A lone tryptophan, set in a helix, marks the site on this ArsR family transcriptional regulator, a bacterial protein. The binder is an antibody Fv. All structures and binding effects described here are computed, not measured.

Target sequence: MTEAINKKDLKQSYKDSPTTAGIYLIANTQTGHKLLASAANAQGVLNRHLFELKFGQHRNKALQQAWNQYGEPAFEFTVLEKVKPDEQNVKAALEKLLETWQQKLRIAHEHSY

Starting design: VH: QVQLQESGPGLVKPSETLSLTCTVSGFPVSKFVLHWVRQAPGKGLEWLGVIRSDRSTNYNTPFTSRLTISVDTSKNQFSLKLSSVTAADTAVYYCARGGVFGLSHWGQGTLVTVSS VL: EIVLTQSPDFQSVTPKEKVTITCRASQSILIELHWYQQKPDQSPKLLIKVAVVLVSGIPSRFSGSGSGTDFTLTINSLEAEDAATYYCQQNDRFPWTFGQGTKLEIK

The predicted pose of the binder on its target:
Amino acid sequence: MTEAINKKDLKQSYKDSPTTAGIYLIANTQTGHKLLASAANAQGVLNRHLFELKFGQHRNKALQQAWNQYGEPAFEFTVLEKVKPDEQNVKAALEKLLETWQQKLRIAHEHSY
Amino acid sequence: QVQLQESGPGLVKPSETLSLTCTVSGFPVSKFVLHWVRQAPGKGLEWLGVIRSDRSTNYNTPFTSRLTISVDTSKNQFSLKLSSVTAADTAVYYCARGGVFGLSHWGQGTLVTVSS
Amino acid sequence: EIVLTQSPDFQSVTPKEKVTITCRASQSILIELHWYQQKPDQSPKLLIKVAVVLVSGIPSRFSGSGSGTDFTLTINSLEAEDAATYYCQQNDRFPWTFGQGTKLEIK
């Protein structure tokens, strides 16, 4: 389900401190393939991925091919963890969080987008 | 809105086949990972099996010889058949949708009693 | 097969208290652990996925933690409607298994 977001609401979201930054996951529920990444605006980046996949313009060729084959319903988009609201160094926090999640999930190369 | 609803006989005789259908609305069964789970009266949850969009299945170990899960895409349904039932198979049976993130949507459950 | 052992089996609790439920896996399941709430005569409801991610619409008083073999569900300020049975469930490897359940009742 995609909600409409006006420009003012989007700008206010980008003004928020570290609470927009986080680790996100895109998972193919049929195959177990995953894309794990960090972003300064995790939900915003997930929305951009969804847009690019729907229009057939995603740069990750394996992900785009799987999207075309399995369809949107097969994919789950999730923000796994956000940086703490009072974080002083968001970039370093994201790097540490990403490393931690990579270890916890141990995504095999053949199951990675 | 996503809905799952179990249906089938509430009473099954020992040694016969228990057959249940899950009727789905709000999504196509052909595109999702679908599960059956049961719960004996007063007991915990027991996972029975899964079917995927390519129709591959995995069944819980005690049921591998007795359980079949199948899909009917024309009716937007998926089904469970459990052969050679005994009183131990008396339970509430749930159908559910899920994947790598757990079972996010459940039917209301239907009680099946195995009795002579 | 992965055995999930919950503790406690039963707990009588007072509203507004912090409640902690544990789930221990017989071998590492990394973070492939999910928590469900089941009220009497109702279907289970997914609360927490991948050990730590709160499902949309679930109150923020619920949280999850852990990885590997030891996992915890926390209710930070118990409400009366939280009286239910709670299950952990793993999908790291087949067969999928549930813990035996933890029943919470209100004093």

The prefixes H: and L: mark the binder's heavy and light chains, numbered sequentially rather than by an antibody scheme. Unprefixed residues belong to the target. Each step mutates the running best, initially the starting design.

## Step 1

Problem: Do H:F32Y and L:V50A make the binder–target association less stable?

Solution: No, predicted association becomes far more stable, and both mutations are kept. The starting design cannot be placed reliably on the target. Now H:Tyr32 in CDR-H1 rests against Pro73, and L:Ala50 in CDR-L2 grazes Trp101. The added hydroxyl, the smaller alanine or both could be responsible.

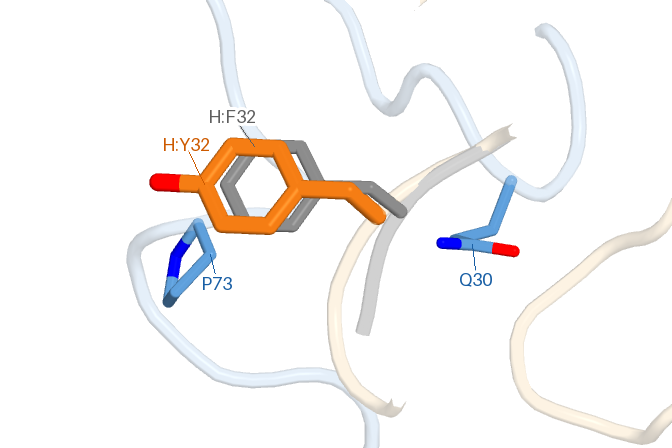
H:F32Y beside Gln30 and Pro73, with the old side chain gray, the new one orange and target residues blue. Here and below, any dashes link polar atoms that lie close in one sampled model; the discussion ignores those that don't recur across predictions.

## Step 2

Problem: Does H:F101N favor binding or disfavor it?

Solution: It strongly disfavors predicted binding and is dropped. H:Phe101 in CDR-H3 lies against Leu25 on a target strand, whereas the asparagine variant has no reliable placement. A small polar amide probably cannot replace that hydrophobic contact.

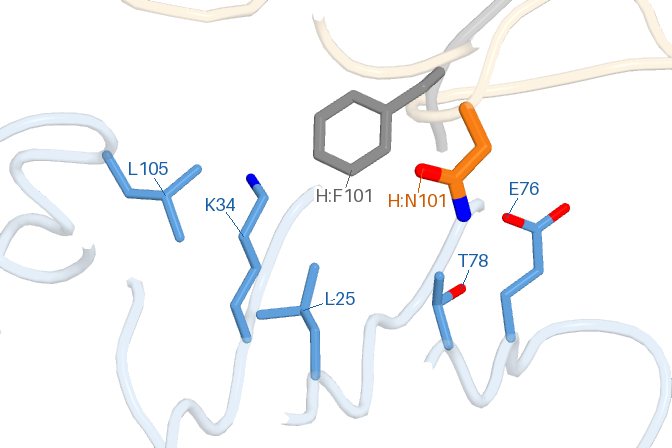
H:F101N, laid onto the earlier pose, near Leu25, Lys34 and Leu105.

## Step 3

Problem: After L:L30F, does binding go down?

Solution: No, predicted binding stays about level, and leucine remains. Either side chain at this CDR-L1 position meets Arg106. The variant adds a salt bridge from L:Asp92 to Arg106 but brings the positive L:Arg93 near it too, so the effects may cancel.

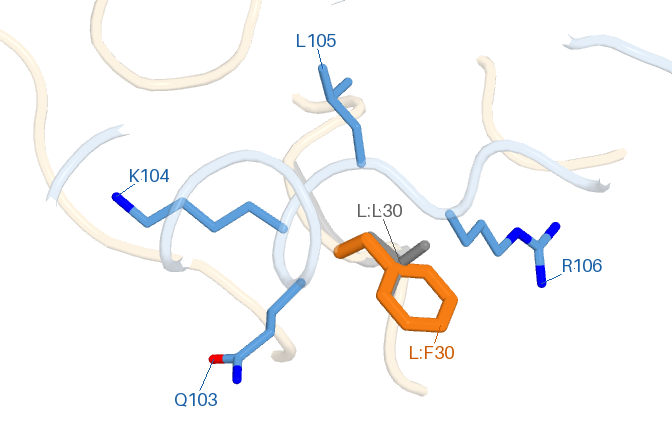
L:L30F near Lys104, Leu105 and Arg106.

## Step 4

Problem: True or false: relative to the running best, L:E32Y would favor binding.

Solution: True; the predicted gain is large, and the mutation is kept. L:Glu32 in CDR-L1 has no lasting target contact. Tyrosine packs against Leu105 and hydrogen-bonds to its backbone, apparently suiting a spot that offers both a nonpolar side chain and a polar main chain.

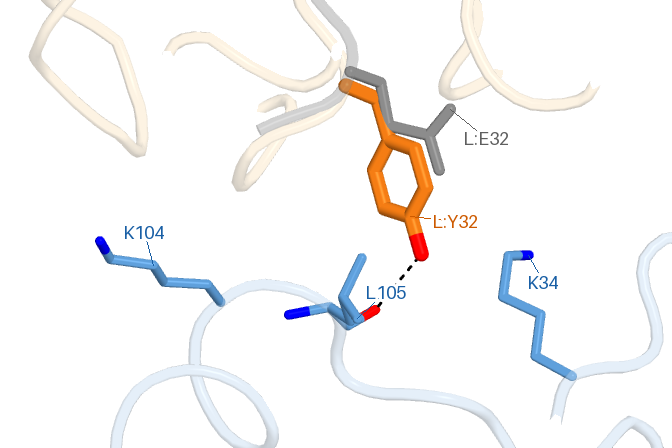
L:E32Y near Lys34, Lys104 and Leu105.

## Step 5

Problem: Is the L:Y32V variant a stronger binder than the running best?

Solution: No, it is predicted to be far weaker, so tyrosine stays. Valine, though hydrophobic, seems too short, and both Leu105 interactions vanish. New contacts, including L:Leu30 with Lys104, do not compensate.

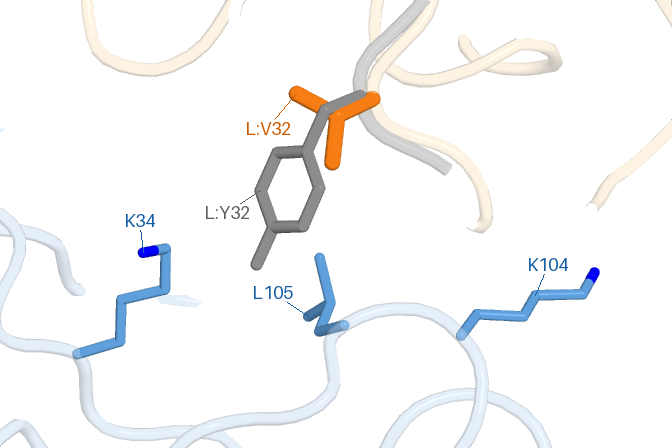
L:Y32V near Lys34, Lys104 and Leu105.

## Step 6

Problem: Do L:L30G and L:Y32D make association less stable?

Solution: Yes, modelled association is far less stable, and neither is kept. Glycine only brushes Lys104 and Arg106, giving up leucine's packing, while aspartate loses the hold on Leu105. L:Ser67 gains contact with Lys104, but not enough to compensate. Step 5 suggests that losing tyrosine could explain much of the drop.

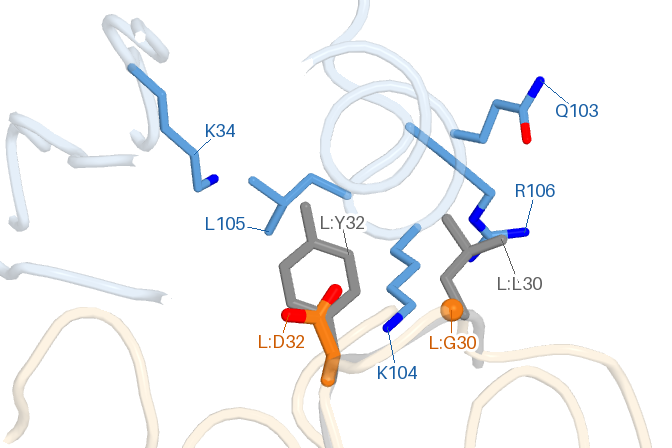
L:L30G and L:Y32D near Lys104, Leu105 and Arg106.

## Step 7

Problem: Do H:K31L and L:I31W favor binding or disfavor it?

Solution: They strongly disfavor predicted binding and are discarded. In the running best, H:Lys31 in CDR-H1 touches Pro73 and hydrogen-bonds through its backbone to Gln30, while L:Ile31 in CDR-L1 sits against Lys104 and Leu105. The variant cannot be placed confidently. Tryptophan may crowd the helix, but neither mutation is tested alone.

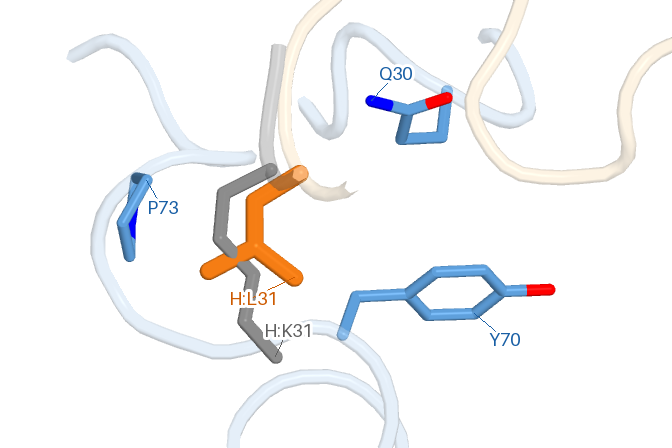
H:K31L near Gln30, Tyr70 and Pro73.

## Step 8

Problem: With L:Tyr32 now present, does binding go down after L:L30F?

Solution: No, computed binding again stays about level, and leucine is retained. Both residues lean on Arg106, and the ring adds no new contact.

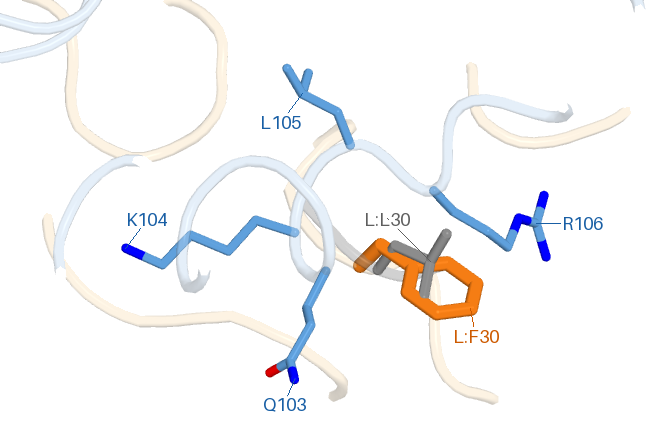
L:L30F beside the stretch from Gln103 to Arg106.

## Step 9

Problem: True or false: H:K31I with H:G99Y would favor binding.

Solution: False; the pair greatly weakens predicted binding and is dropped. H:Ile31 trades the Gln30 and Pro73 contacts for Tyr70. In CDR-H3, H:Tyr99 presses on Thr29, which glycine only skims. Although L:Lys49 gains a salt bridge to Glu76, H:Val33 loses Thr29 and H:Ser53 loses both hydrogen bonds to Gln30, suggesting that the heavy chain is displaced.

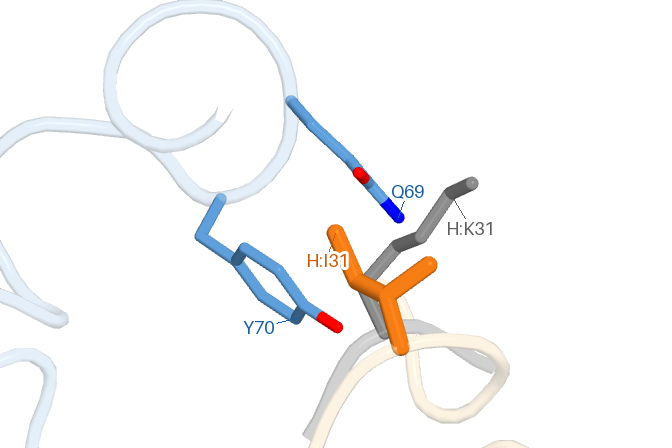
H:K31I near Gln69 and Tyr70, with the old binder laid onto the new pose.

## Step 10

Problem: Is the L:L30M variant a stronger binder than the running best?

Solution: No, it is predicted to be weaker, and leucine stays. Methionine still lies against Arg106, so the contacts do not explain the loss. Its more flexible chain may cost more to hold in place than leucine or phenylalanine.

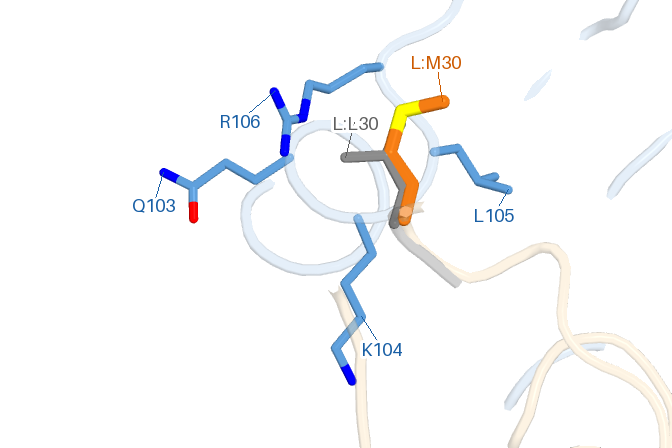
L:L30M near Lys104, Leu105 and Arg106.

## Step 11

Problem: Does H:S53Y make association less stable?

Solution: Yes, predicted association is much less stable, so serine remains. H:Ser53 in CDR-H2 hydrogen-bonds to Gln30 through both backbone and side chain. With tyrosine, no dependable pose emerges. Its hydroxyl sits beyond a bulky ring, which probably prevents the same close approach.

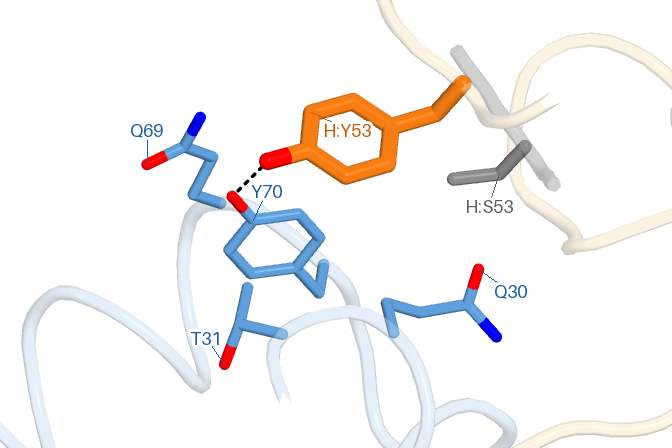
H:S53Y near Gln30, Thr31, Gln69 and Tyr70.

## Step 12

Problem: Does H:V33T favor binding or disfavor it?

Solution: It strongly disfavors modelled binding and is not kept. H:Val33 in CDR-H1 nestles against the loop residues Thr29 and Gln30. Threonine hardly reaches them, although H:Ser53 gains packing on Gln30. Since the shapes are similar, swapping a methyl for a hydroxyl likely spoils a nonpolar fit.

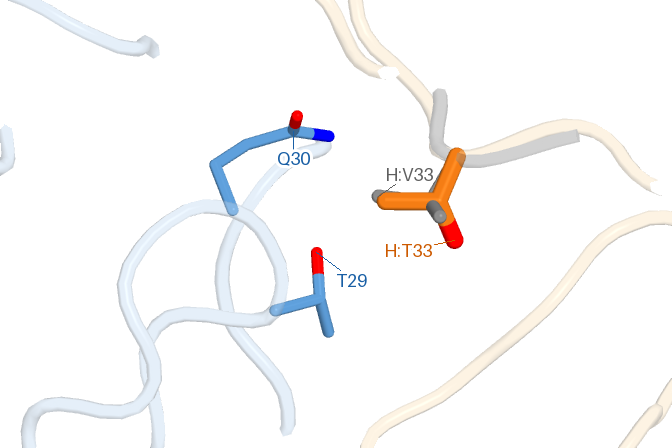
H:V33T beside Thr29 and Gln30.

## Step 13

Problem: After L:I31V, does binding go down?

Solution: No, predicted binding goes up instead, and the mutation is kept. Valine preserves the Lys104 and Leu105 contacts with one carbon fewer. Elsewhere, H:Phe27 now meets Pro73, and H:Arg97 hydrogen-bonds to that proline's backbone. The smaller residue may let the whole Fv settle more closely.

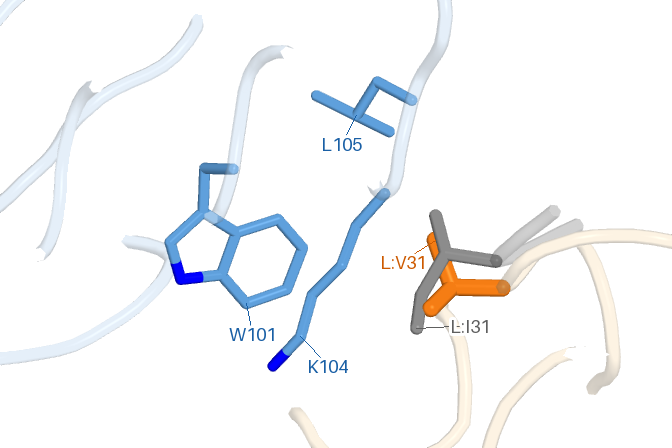
L:I31V near Trp101, Lys104 and Leu105.

## Step 14

Problem: True or false: H:F27I with H:V33Q would favor binding.

Solution: False; they disfavor predicted binding, and neither is retained. H:Ile27 in CDR-H1 still contacts Pro73. H:Gln33 exchanges valine's packing for a hydrogen bond to the Thr29 backbone. That may be a poor trade, though the two mutations' effects cannot be separated.

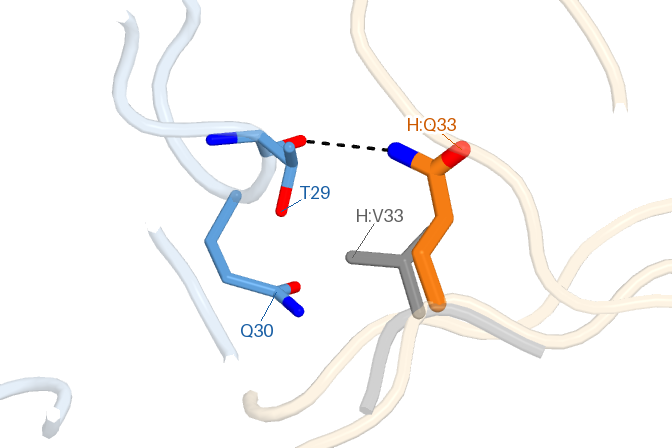
H:V33Q beside Thr29 and Gln30.

## Step 15

Problem: Is the L:V31F variant a stronger binder than the running best?

Solution: No, it is expected to be far weaker, so valine stays. Phenylalanine keeps Lys104 and reaches Trp101 but leaves Leu105, while H:Phe27 and H:Arg97 lose Pro73. Bulk here plausibly shifts the Fv, consistent with valine outranking isoleucine.

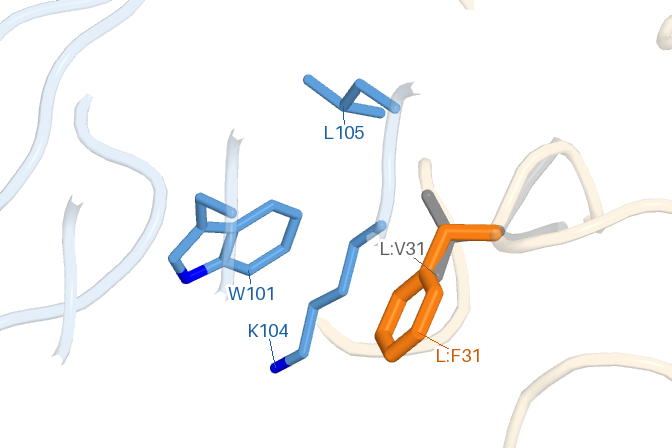
L:V31F near Trp101, Lys104 and Leu105.

## Step 16

Problem: Does H:V33K make association less stable?

Solution: Yes, computed association is far less stable, and the mutation is dropped. Like glutamine, lysine bonds to the Thr29 backbone instead of packing against the loop. H:Phe27 and H:Lys31 lose Pro73, and H:Ser53 loses its backbone bond to Gln30. A long, charged side chain seems to unsettle its neighbors.

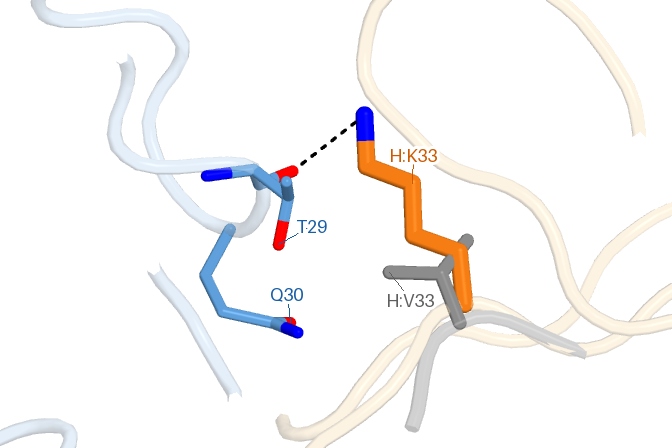
H:V33K near Thr29 and Gln30, with the old binder laid onto the new pose.

## What the target wants

The overall best design carries H:F32Y, L:I31V, L:E32Y and L:V50A. It has a confidently modelled interface and far better predicted binding than the start.

Final design: VH: QVQLQESGPGLVKPSETLSLTCTVSGFPVSKYVLHWVRQAPGKGLEWLGVIRSDRSTNYNTPFTSRLTISVDTSKNQFSLKLSSVTAADTAVYYCARGGVFGLSHWGQGTLVTVSS VL: EIVLTQSPDFQSVTPKEKVTITCRASQSILVYLHWYQQKPDQSPKLLIKAAVVLVSGIPSRFSGSGSGTDFTLTINSLEAEDAATYYCQQNDRFPWTFGQGTKLEIK

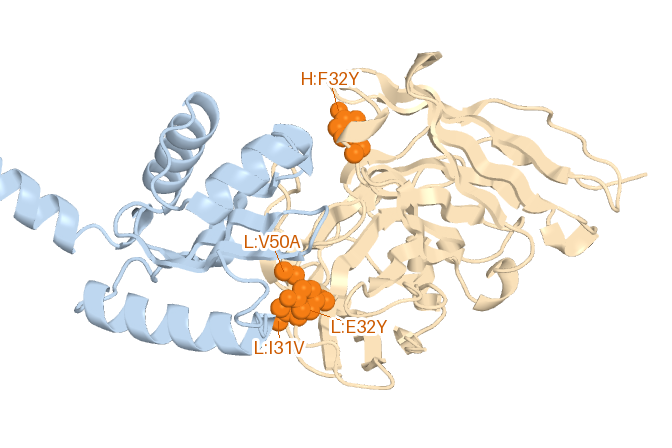
The final complex, with the target pale blue, the binder pale orange and side chains that differ from the start as orange spheres.

On the heavy chain, the predictions favor compact residues against the Thr29–Gln30 loop: nonpolar H:Val33 for packing and small, polar H:Ser53 for hydrogen bonds. H:Phe27, H:Lys31, H:Tyr32 and H:Arg97 gather around Pro73, while hydrophobic H:Val100 covers Ala27 and Thr29, and H:Phe101 covers Leu25 and Leu105.

On the light chain, they favor L:Tyr32, which both packs and hydrogen-bonds at Leu105, beside the small hydrophobic L:Val31. L:Leu30 can give way to phenylalanine, but methionine does less well. L:Lys49, L:Val52 and L:Val53 extend the interface to Thr78, Trp101 and Leu80, respectively.

The predictions argue against polar replacements for H:Val33 or H:Phe101, large rings in place of H:Ser53 or L:Val31, and short substitutes for L:Tyr32. In these models, a new hydrogen bond or salt bridge does not make up for lost packing.